The binder covers a largely helical surface, rich in arginine and lysine, on an HTH araC/xylS-type domain-containing protein from Pseudomonas putida. It is an antibody Fv, with VH and VL each numbered sequentially. All structures and binding effects here are computed, not measured.

Target: MSLSLQGRLSRSRERLVKRLILDRLASGIEVQALADACYLSRSHFSRAFKRSTGVAPQLWIQQQRIVRARKLLRGSDLSLSQIALECGFCDQAHFCRSFARAVGDTPLGWRAGS

Starting design: VH: QVQLKESGPGLVAPSQSLSITCTVSGFSLSSYIVHWVRQPPGKGLEWLGVIYKRGKAFYNSALMSRVSISKDNSKSQVFLKMKSLQTDDTAMYYCARETDDSDTVSEAMDYWGQGTSVTVSS VL: QAVVTQESALTTSPGETVTLTCRSSTGAVAGGHYANWVQEKPDHLFTGLIGGANNRLPGVPARFSGSLIGDKAALTITGAQTEDEAIYFCALLYSHYWVFGGGTKLTVL

Predicted starting complex, target first:
């Protein structure tokens, strides 16, 4: 019996919370609200989410902001300030710093491909 | 049911050009990103490039002077073109779909075609 | 260009836990490399397993998990099954381009 499978979110709860995060990425979503949607305490939800995904909920949310930003940079003509808003960054400066740290290139460098 | 299928020439002479078509079904090319990957005989996989939803393509820098990726959304087709082929371009060539934002998994090559064999020989 | 290194072969038994690793020539594998794991079964059947280092794709059995361990990306199979005998590739994103490892042949005896 592997203990690594115990304490995970059910597949339906995992899909639900990931959908909520993605749908509310721009407006923001609090970890407490995700836990409430699963009828779990915040601490229980955070542990179960981490066992299911390998990372804490807030880190997973930040990873999705960067993913969305990378796709918008190459899939649209949106400005950096518009992308920052669409992805839930508080402003363009915060977006640019977070992006460079996560991706290893500036947003404009990523958009250009070189 | 998501499917990708590659179709290519099989045999190509050195210095000539290659055209491979990836025909997709079960999803829209306007909503998904597609990658091209090849596998030389007895070797691992080599990423060739990617085409984004609106048709912008990006390439492996080692190959970018020889590789072109385009698509036709209405025909559900993605195209790989390579020029100036040499014998070391012999490989299985694959197209692979990347997950969309509507999927709950970030940036993964989830579905792959069965590949098409290309041999570069005189 | 960066090099991604994997074990060439590993052997396990049904019910055992096995971990495959993926190392970057440029240093530690981080979240920004968005490690992917892909399974190849006979006759060139490729299927995605993991994206973003730790996100299991829909339909992938729960025994597969991805993580970052030390300086490497890792794929762990908890309770390996005979059907898991396959070649496993990892891929790492280096800013704008993906680099695949050489693949690990997993034998389940």
């Amino acid at each position: 019996m592997s203990l690594s499978l115990q304490g995970r979110l059910s597949r339906s709860r995992e899909r639900l919370v990931k959908r909520l995060i993605l749908d509310r990425l721009a407006s923001g979503i609090e970890v407490q609200a995700l836990a409430d949607a699963c009828y779990l305490s915040r601490s229980h939800f955070s542990r179960a989410f981490k066992r299911s995904t390998g990372v804490a909920p807030q880190l997973w949310i930040q990873q999705q902001r960067i993913v969305r930003a990378r796709k918008l940079l190459r899939g649209s003509d949106l400005s950096l300030s518009q992308i920052a808003l669409e992805c839930g960054f508080c402003d363009q400066a915060h977006f640019c710093r977070s992006f460079a740290r996560a991706v290893g290139d500036t947003p404009l460098g990523w958009r250009a491909g070189s | 049911q998501v499917q990708l299928k590659e179709s290519g020439p099989g045999l190509v002479a050195p210095s000539q050009s290659l055209s491979i078509t990836c025909t997709v079904s079960g999803f829209s090319l306007s909503s998904y990103i597609v990658h091209w990957v090849r596998q030389p005989p007895g070797k691992g996989l080599e990423w060739l490039g990617v085409i984004y939803k609106r048709g912008k393509a990006f390439y492996n820098s080692a190959l970018m002077s020889r590789v072109s990726i385009s698509k036709d959304n209405s025909k559900s087709q993605v195209f790989l073109k390579m020029k100036s082929l040499q014998t070391d371009d012999t490989a299985m060539y694959y197209c692979a779909r990347e997950t969309d934002d509507s999927d709950t998994v970030s940036e993964a090559m989830d579905y792959w075609g069965q590949g098409t064999s290309v041999t570069v020989s005189s | 260009q960066a090099v991604v290194t994997q074990e060439s072969a590993l052997t396990t038994s049904p019910g055992e836990t096995v971990t495959l690793t993926c190392r970057s020539s440029t240093g530690a594998v981080a979240g920004g490399h968005y490690a992917n794991w892909v399974q190849e079964k006979p006759d060139h059947l490729f299927t995605g397993l993991i994206g973003g280092a730790n996100n299991r794709l829909p339909g992938v059995p729960a025994r597969f998990s991805g993580s970052l361990i030390g300086d490497k990306a890792a794929l762990t199979i908890t309770g390996a099954q005979t059907e898991d005998e396959a070649i496993y590739f990892c891929a790492l994103l280096y800013s704008h381009y993906w680099v695949f490892g050489g693949g690990t042949k997993l034998t389940v005896l």

Each mutant is made from, and compared with, the best design so far, called the reference.

## Mutant 1

Do T to V at VH position 104 and N to Y at VL position 55 damage predicted binding? They don't; it is stable, and the starting design remains the reference. VH V104 loses threonine's contact with target K18. VL Y55 packs against that lysine but gives up asparagine's hydrogen bond to target W60. Gains and losses may cancel.

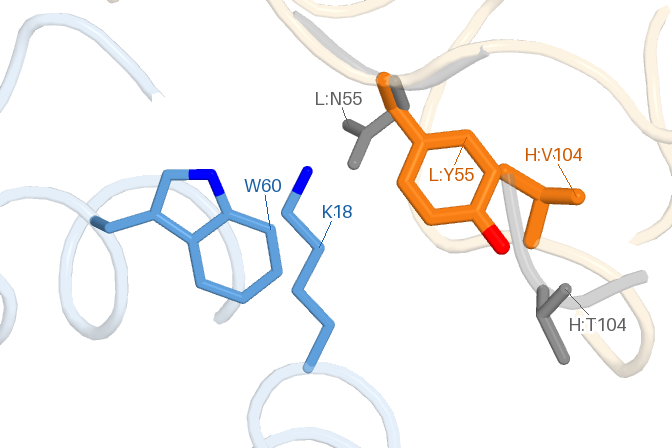
VH T104V and VL N55Y near target K18 and W60, old binder overlaid on the new pose, with old side chains gray, new ones orange and target residues blue. Only one of the repeated predictions is pictured each time, with dashes for its possible hydrogen bonds; a bond that most other predictions lack is treated as absent in the text.

## Mutant 2

How do T to V at VH position 99 and S to E at VH position 102 affect the computed favourability of binding? It goes up, and both changes are kept. These CDR-H3 positions lose backbone hydrogen bonds to target K71 and R19, respectively. However, VH S106 now bonds to K71 through its backbone, VH V105 meets target L22, and VH F58 reaches target A112. The loop may simply sit better.

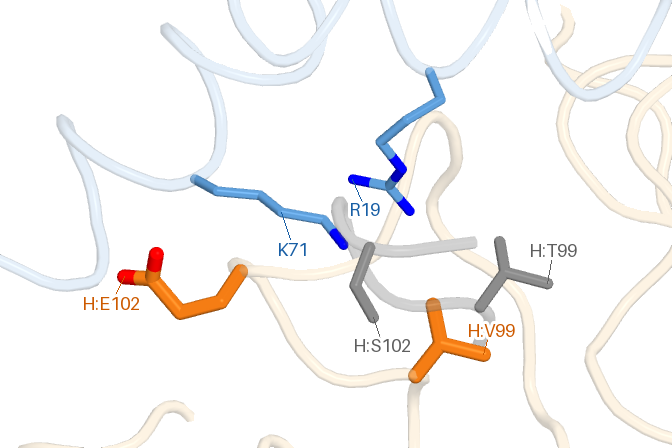
VH T99V and S102E with target R19 and K71.

## Mutant 3

What do E to F at VH position 107 and G to L at VL position 31 do to predicted affinity? It decreases sharply, and the complex cannot be modelled reliably. Phenylalanine cannot replace the salt bridge from VH E107 to target R70. Leucine may also crowd the spot where VL G31 grazes target Q63.

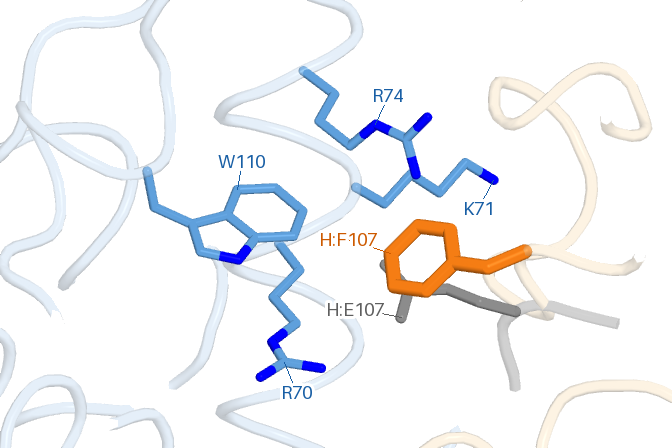
VH E107F with target R70, K71, R74 and W110.

## Mutant 4

Do Y to H at VH position 52 and G to R at VL position 32 do anything to predicted binding? Yes, they weaken it greatly, leaving the binder's placement uncertain. Histidine offers less surface than the tyrosine lying against target R74. Arginine adds bulk near target A102 and positive charge against an already basic target. Either could be responsible.

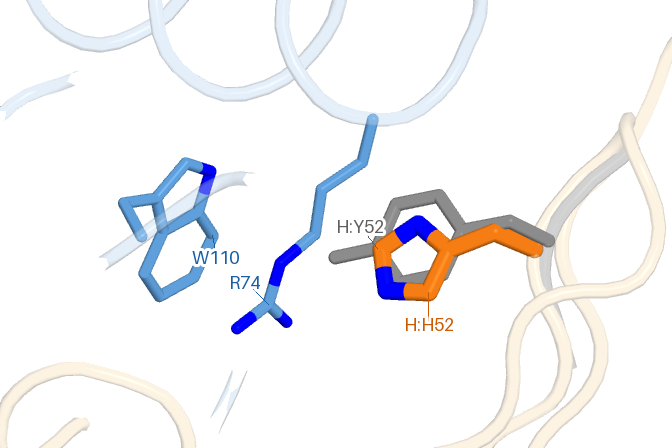
VH Y52H, overlaid on the reference pose, with target R74 and W110.

## Mutant 5

Is modelled binding harmed by F to L at VH position 58 and S to I at VL position 95? It is, badly. VH L58 keeps target R74 and G113 but loses A112, while VL I95 trades light contacts around target V103 for packing against G104. A flat ring may suit R74 better, but these modest differences don't explain so large a drop.

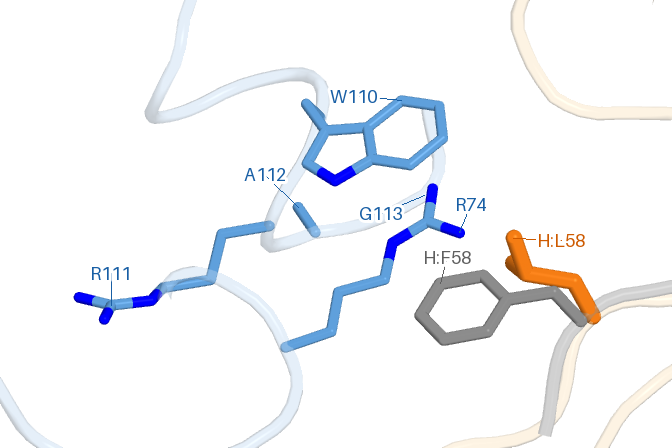
VH F58L with target R74 and W110 to G113.

## Mutant 6

How does the predicted favourability of binding respond to N to Y at VL position 54 and S to P at VL position 95? It is essentially unaffected, so the reference stands. In CDR-L2, tyrosine exchanges hydrogen bonds to target K18, T53 and W60 for packing along T53, G54 and V55, apparently an even trade. Proline, like serine, only brushes the target.

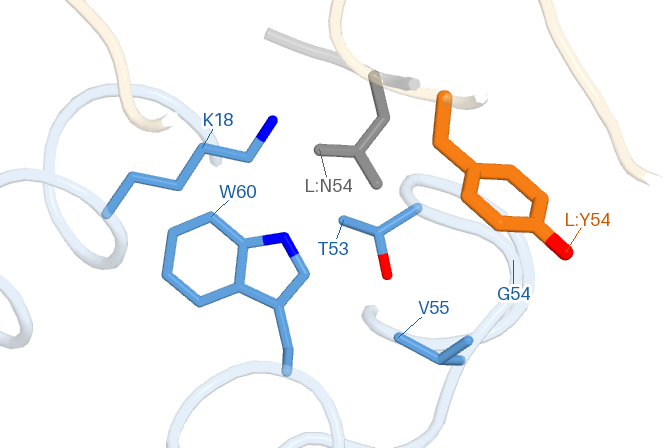
VL N54Y with target K18, T53, G54, V55 and W60.

## Mutant 7

What is the effect on computed affinity of E to D at VH position 98 and Y to Q at VL position 34? Affinity falls steeply. VH D98 still forms a salt bridge with target K71, though its shorter reach may strain the loop. In CDR-L1, glutamine gives up most of tyrosine's packing against target V67 and R70. This pair alone cannot assign the blame.

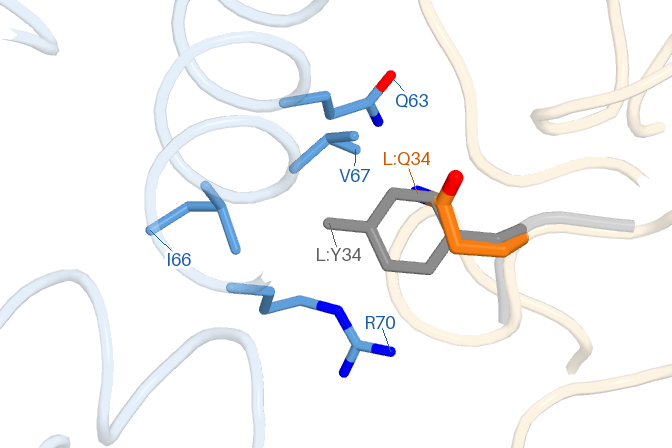
VL Y34Q with target Q63, I66, V67 and R70.

## Mutant 8

Does Y to Q at VL position 34, paired with N to S at VL position 54, alter predicted binding? Yes, the pair strengthens it and becomes the reference. VL S54 loses hydrogen bonds to target T53 and W60 but adds one to K18, and VL S95 now bonds to the backbone of target V103. VL Q34 again makes only light contact, so its tolerance here points toward VH D98 as the previous mutant's problem.

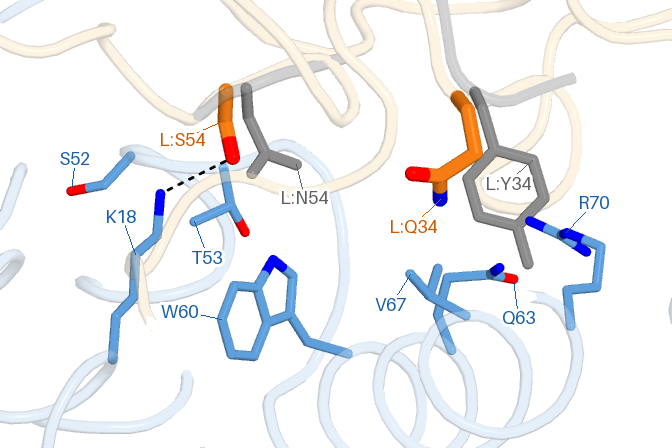
VL N54S and Y34Q with target K18, T53, W60, V67 and R70.

## Mutant 9

Do S to N at VL position 54 and S to D at VL position 95 damage predicted binding? They do, severely. VL N54 recovers target W60 but loses its bonds to K18. VL D95 drops the bond to target V103 and sits near target D105. Repulsion between these aspartates is the likelier cause, since earlier references tolerate VL N54.

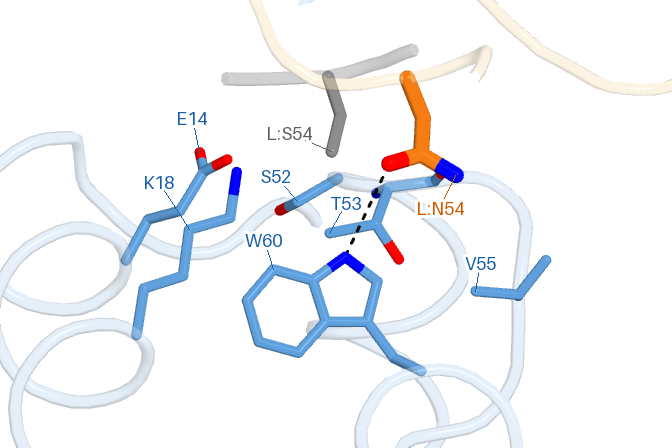
VL S54N with target K18, T53 and W60.

## Mutant 10

How is the modelled favourability of binding affected by R to S at VH position 54 and L to D at VL position 93? It hardly moves, and neither change is kept. In CDR-H2, serine surrenders a salt bridge with target D77 but hydrogen-bonds to the backbone of target R74. VL D93 turns leucine's faint contact with target R70 into a salt bridge, possibly compensating.

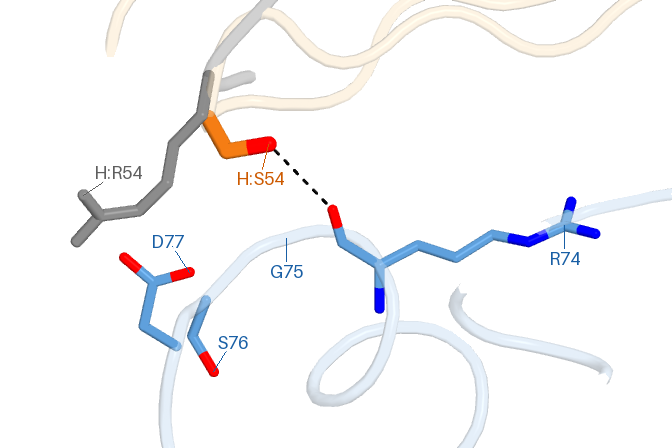
VH R54S with target R74 to D77.

## Mutant 11

How does predicted affinity fare with D to Y at VH position 103 and L to K at VL position 93? It decreases greatly, and no trustworthy pose emerges. The original residues only skim target L22 and R70, respectively. Lysine would bring like charge toward R70, and tyrosine removes an acid facing a basic target; both may hurt.

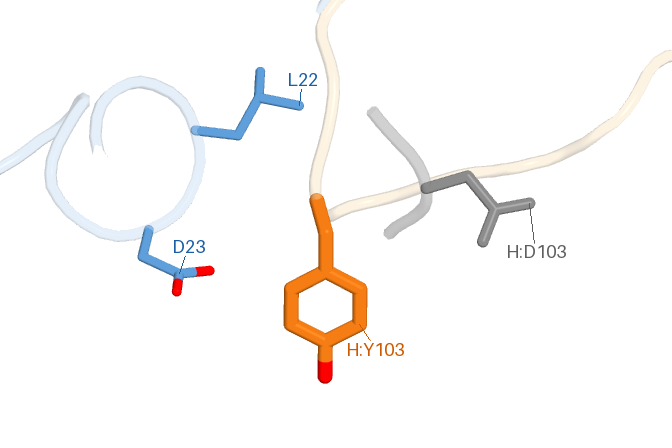
VH D103Y, overlaid on the reference pose, with target L22 and D23.

## Mutant 12

Do F to N at VH position 58 and S to D at VL position 95 matter to computed binding? Yes, it weakens drastically, and the binding geometry becomes uncertain. Asparagine removes the ring resting on target R74 and G113, while aspartate presumably faces target D105 again. Both positions are already suspects, and this pair does not separate them.

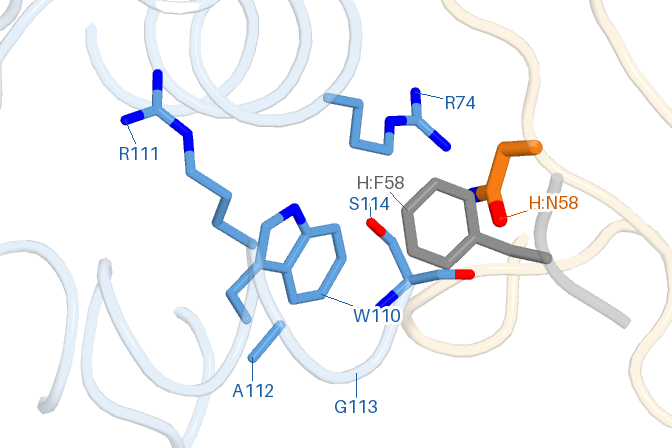
VH F58N with target R74 and W110 to S114.

## Mutant 13

Does predicted binding suffer from Q to H at VL position 34 and N to I at VL position 55? It does, heavily. VL H34 gains packing against target V67 and R70, plus a hydrogen bond to R70. But VL I55, now against target W60, cannot make asparagine's bond to K18. VL S54 also loses a bond to K18, and VL S95 its bond to V103. These polar losses probably outweigh the gains.

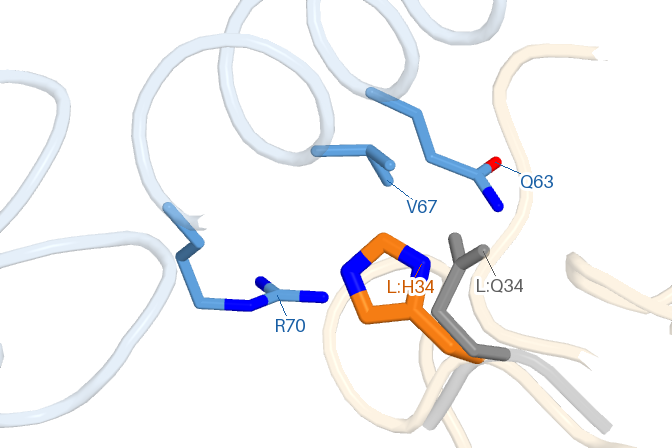
VL Q34H with target Q63, V67 and R70.

## Mutant 14

What happens to the predicted favourability of binding with V to L at VH position 105 and S to Y at VL position 95? It goes up, giving a new reference. Where valine has no lasting contact in the previous reference, leucine reaches target L22, Q64 and R68. In CDR-L3, tyrosine lies against target V103, D105, W110 and S114, hydrogen-bonds to D105 in place of VL H96, and bonds to R70 through its backbone. Both larger side chains plausibly fill unused space.

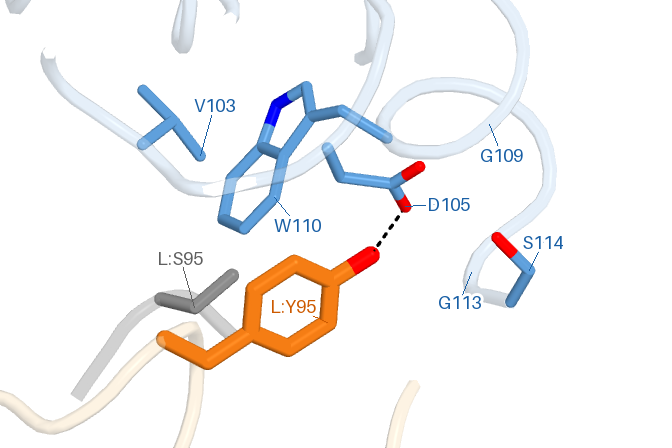
VL S95Y with target V103, D105, W110 and S114.

## Mutant 15

How do R to M at VH position 54 and E to D at VH position 98 affect computed affinity? It decreases sharply. The salt bridges from these positions to target D77 and K71 both vanish, and the binder shifts. VH D100 takes up K71 as VH D101 lets go, and VH F58 leaves target R74. Aspartate again looks too short at position 98, though methionine may contribute.

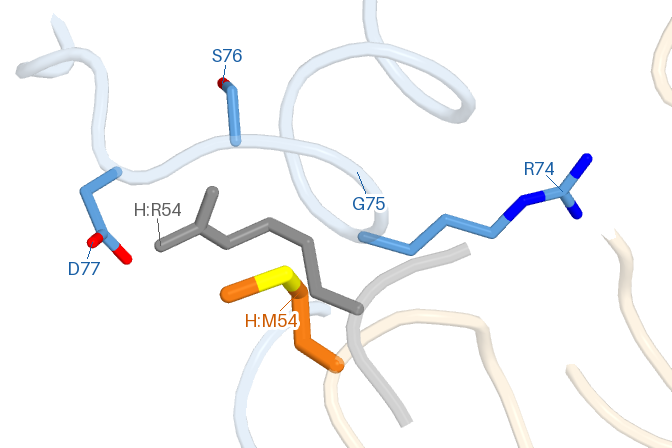
VH R54M with target R74 to D77.

## Mutant 16

Does R to M at VH position 54, combined with G to A at VL position 32, do anything to predicted binding? Yes, it weakens markedly. Methionine retains target G75 but loses S76 and D77, alanine grazes target A102, and VL S67 and L68 release target T53. Methionine lacks the polar bonding that both arginine and serine offer here, but VL position 32 may also need glycine.

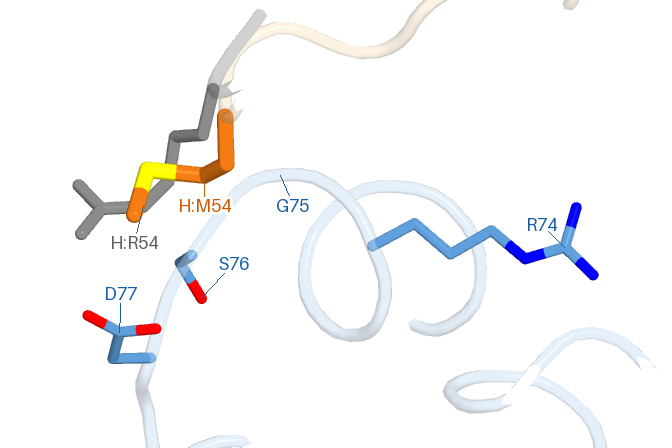
VH R54M with target R74 to D77.

## What the target wants

Mutant 14 is the best design, with a confidently modelled interface and far better predicted binding than the start. It carries VH V99, E102 and L105, and VL Q34, S54 and Y95.

Final design: VH: QVQLKESGPGLVAPSQSLSITCTVSGFSLSSYIVHWVRQPPGKGLEWLGVIYKRGKAFYNSALMSRVSISKDNSKSQVFLKMKSLQTDDTAMYYCAREVDDEDTLSEAMDYWGQGTSVTVSS VL: QAVVTQESALTTSPGETVTLTCRSSTGAVAGGHQANWVQEKPDHLFTGLIGGASNRLPGVPARFSGSLIGDKAALTITGAQTEDEAIYFCALLYYHYWVFGGGTKLTVL

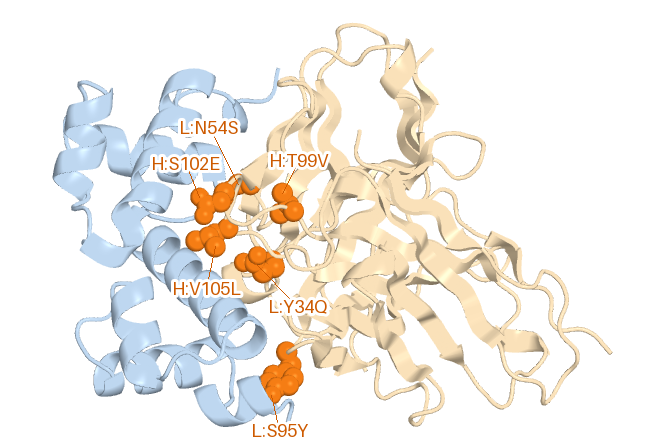
The final complex, target pale blue and binder pale orange, with side chains that differ from the start as orange spheres.

Because every mutant pairs two changes, preferences at single positions are inferences. The predictions favor acids at VH E98, D101 and E107, facing target K71 and R70, and aromatic rings at VH Y52 and F58 against target R74. They favor leucine at VH position 105 beside target L22, and tyrosine at VL position 95 against target W110 and D105. Small polar residues at VL positions 54 and 55 suit target K18, while VH R54 complements target D77.

They argue against shortening VH E98, removing the charge of VH E107, methionine at VH position 54, aspartate at VL position 95, lysine at VL position 93, and replacing the glycines at VL positions 31 and 32.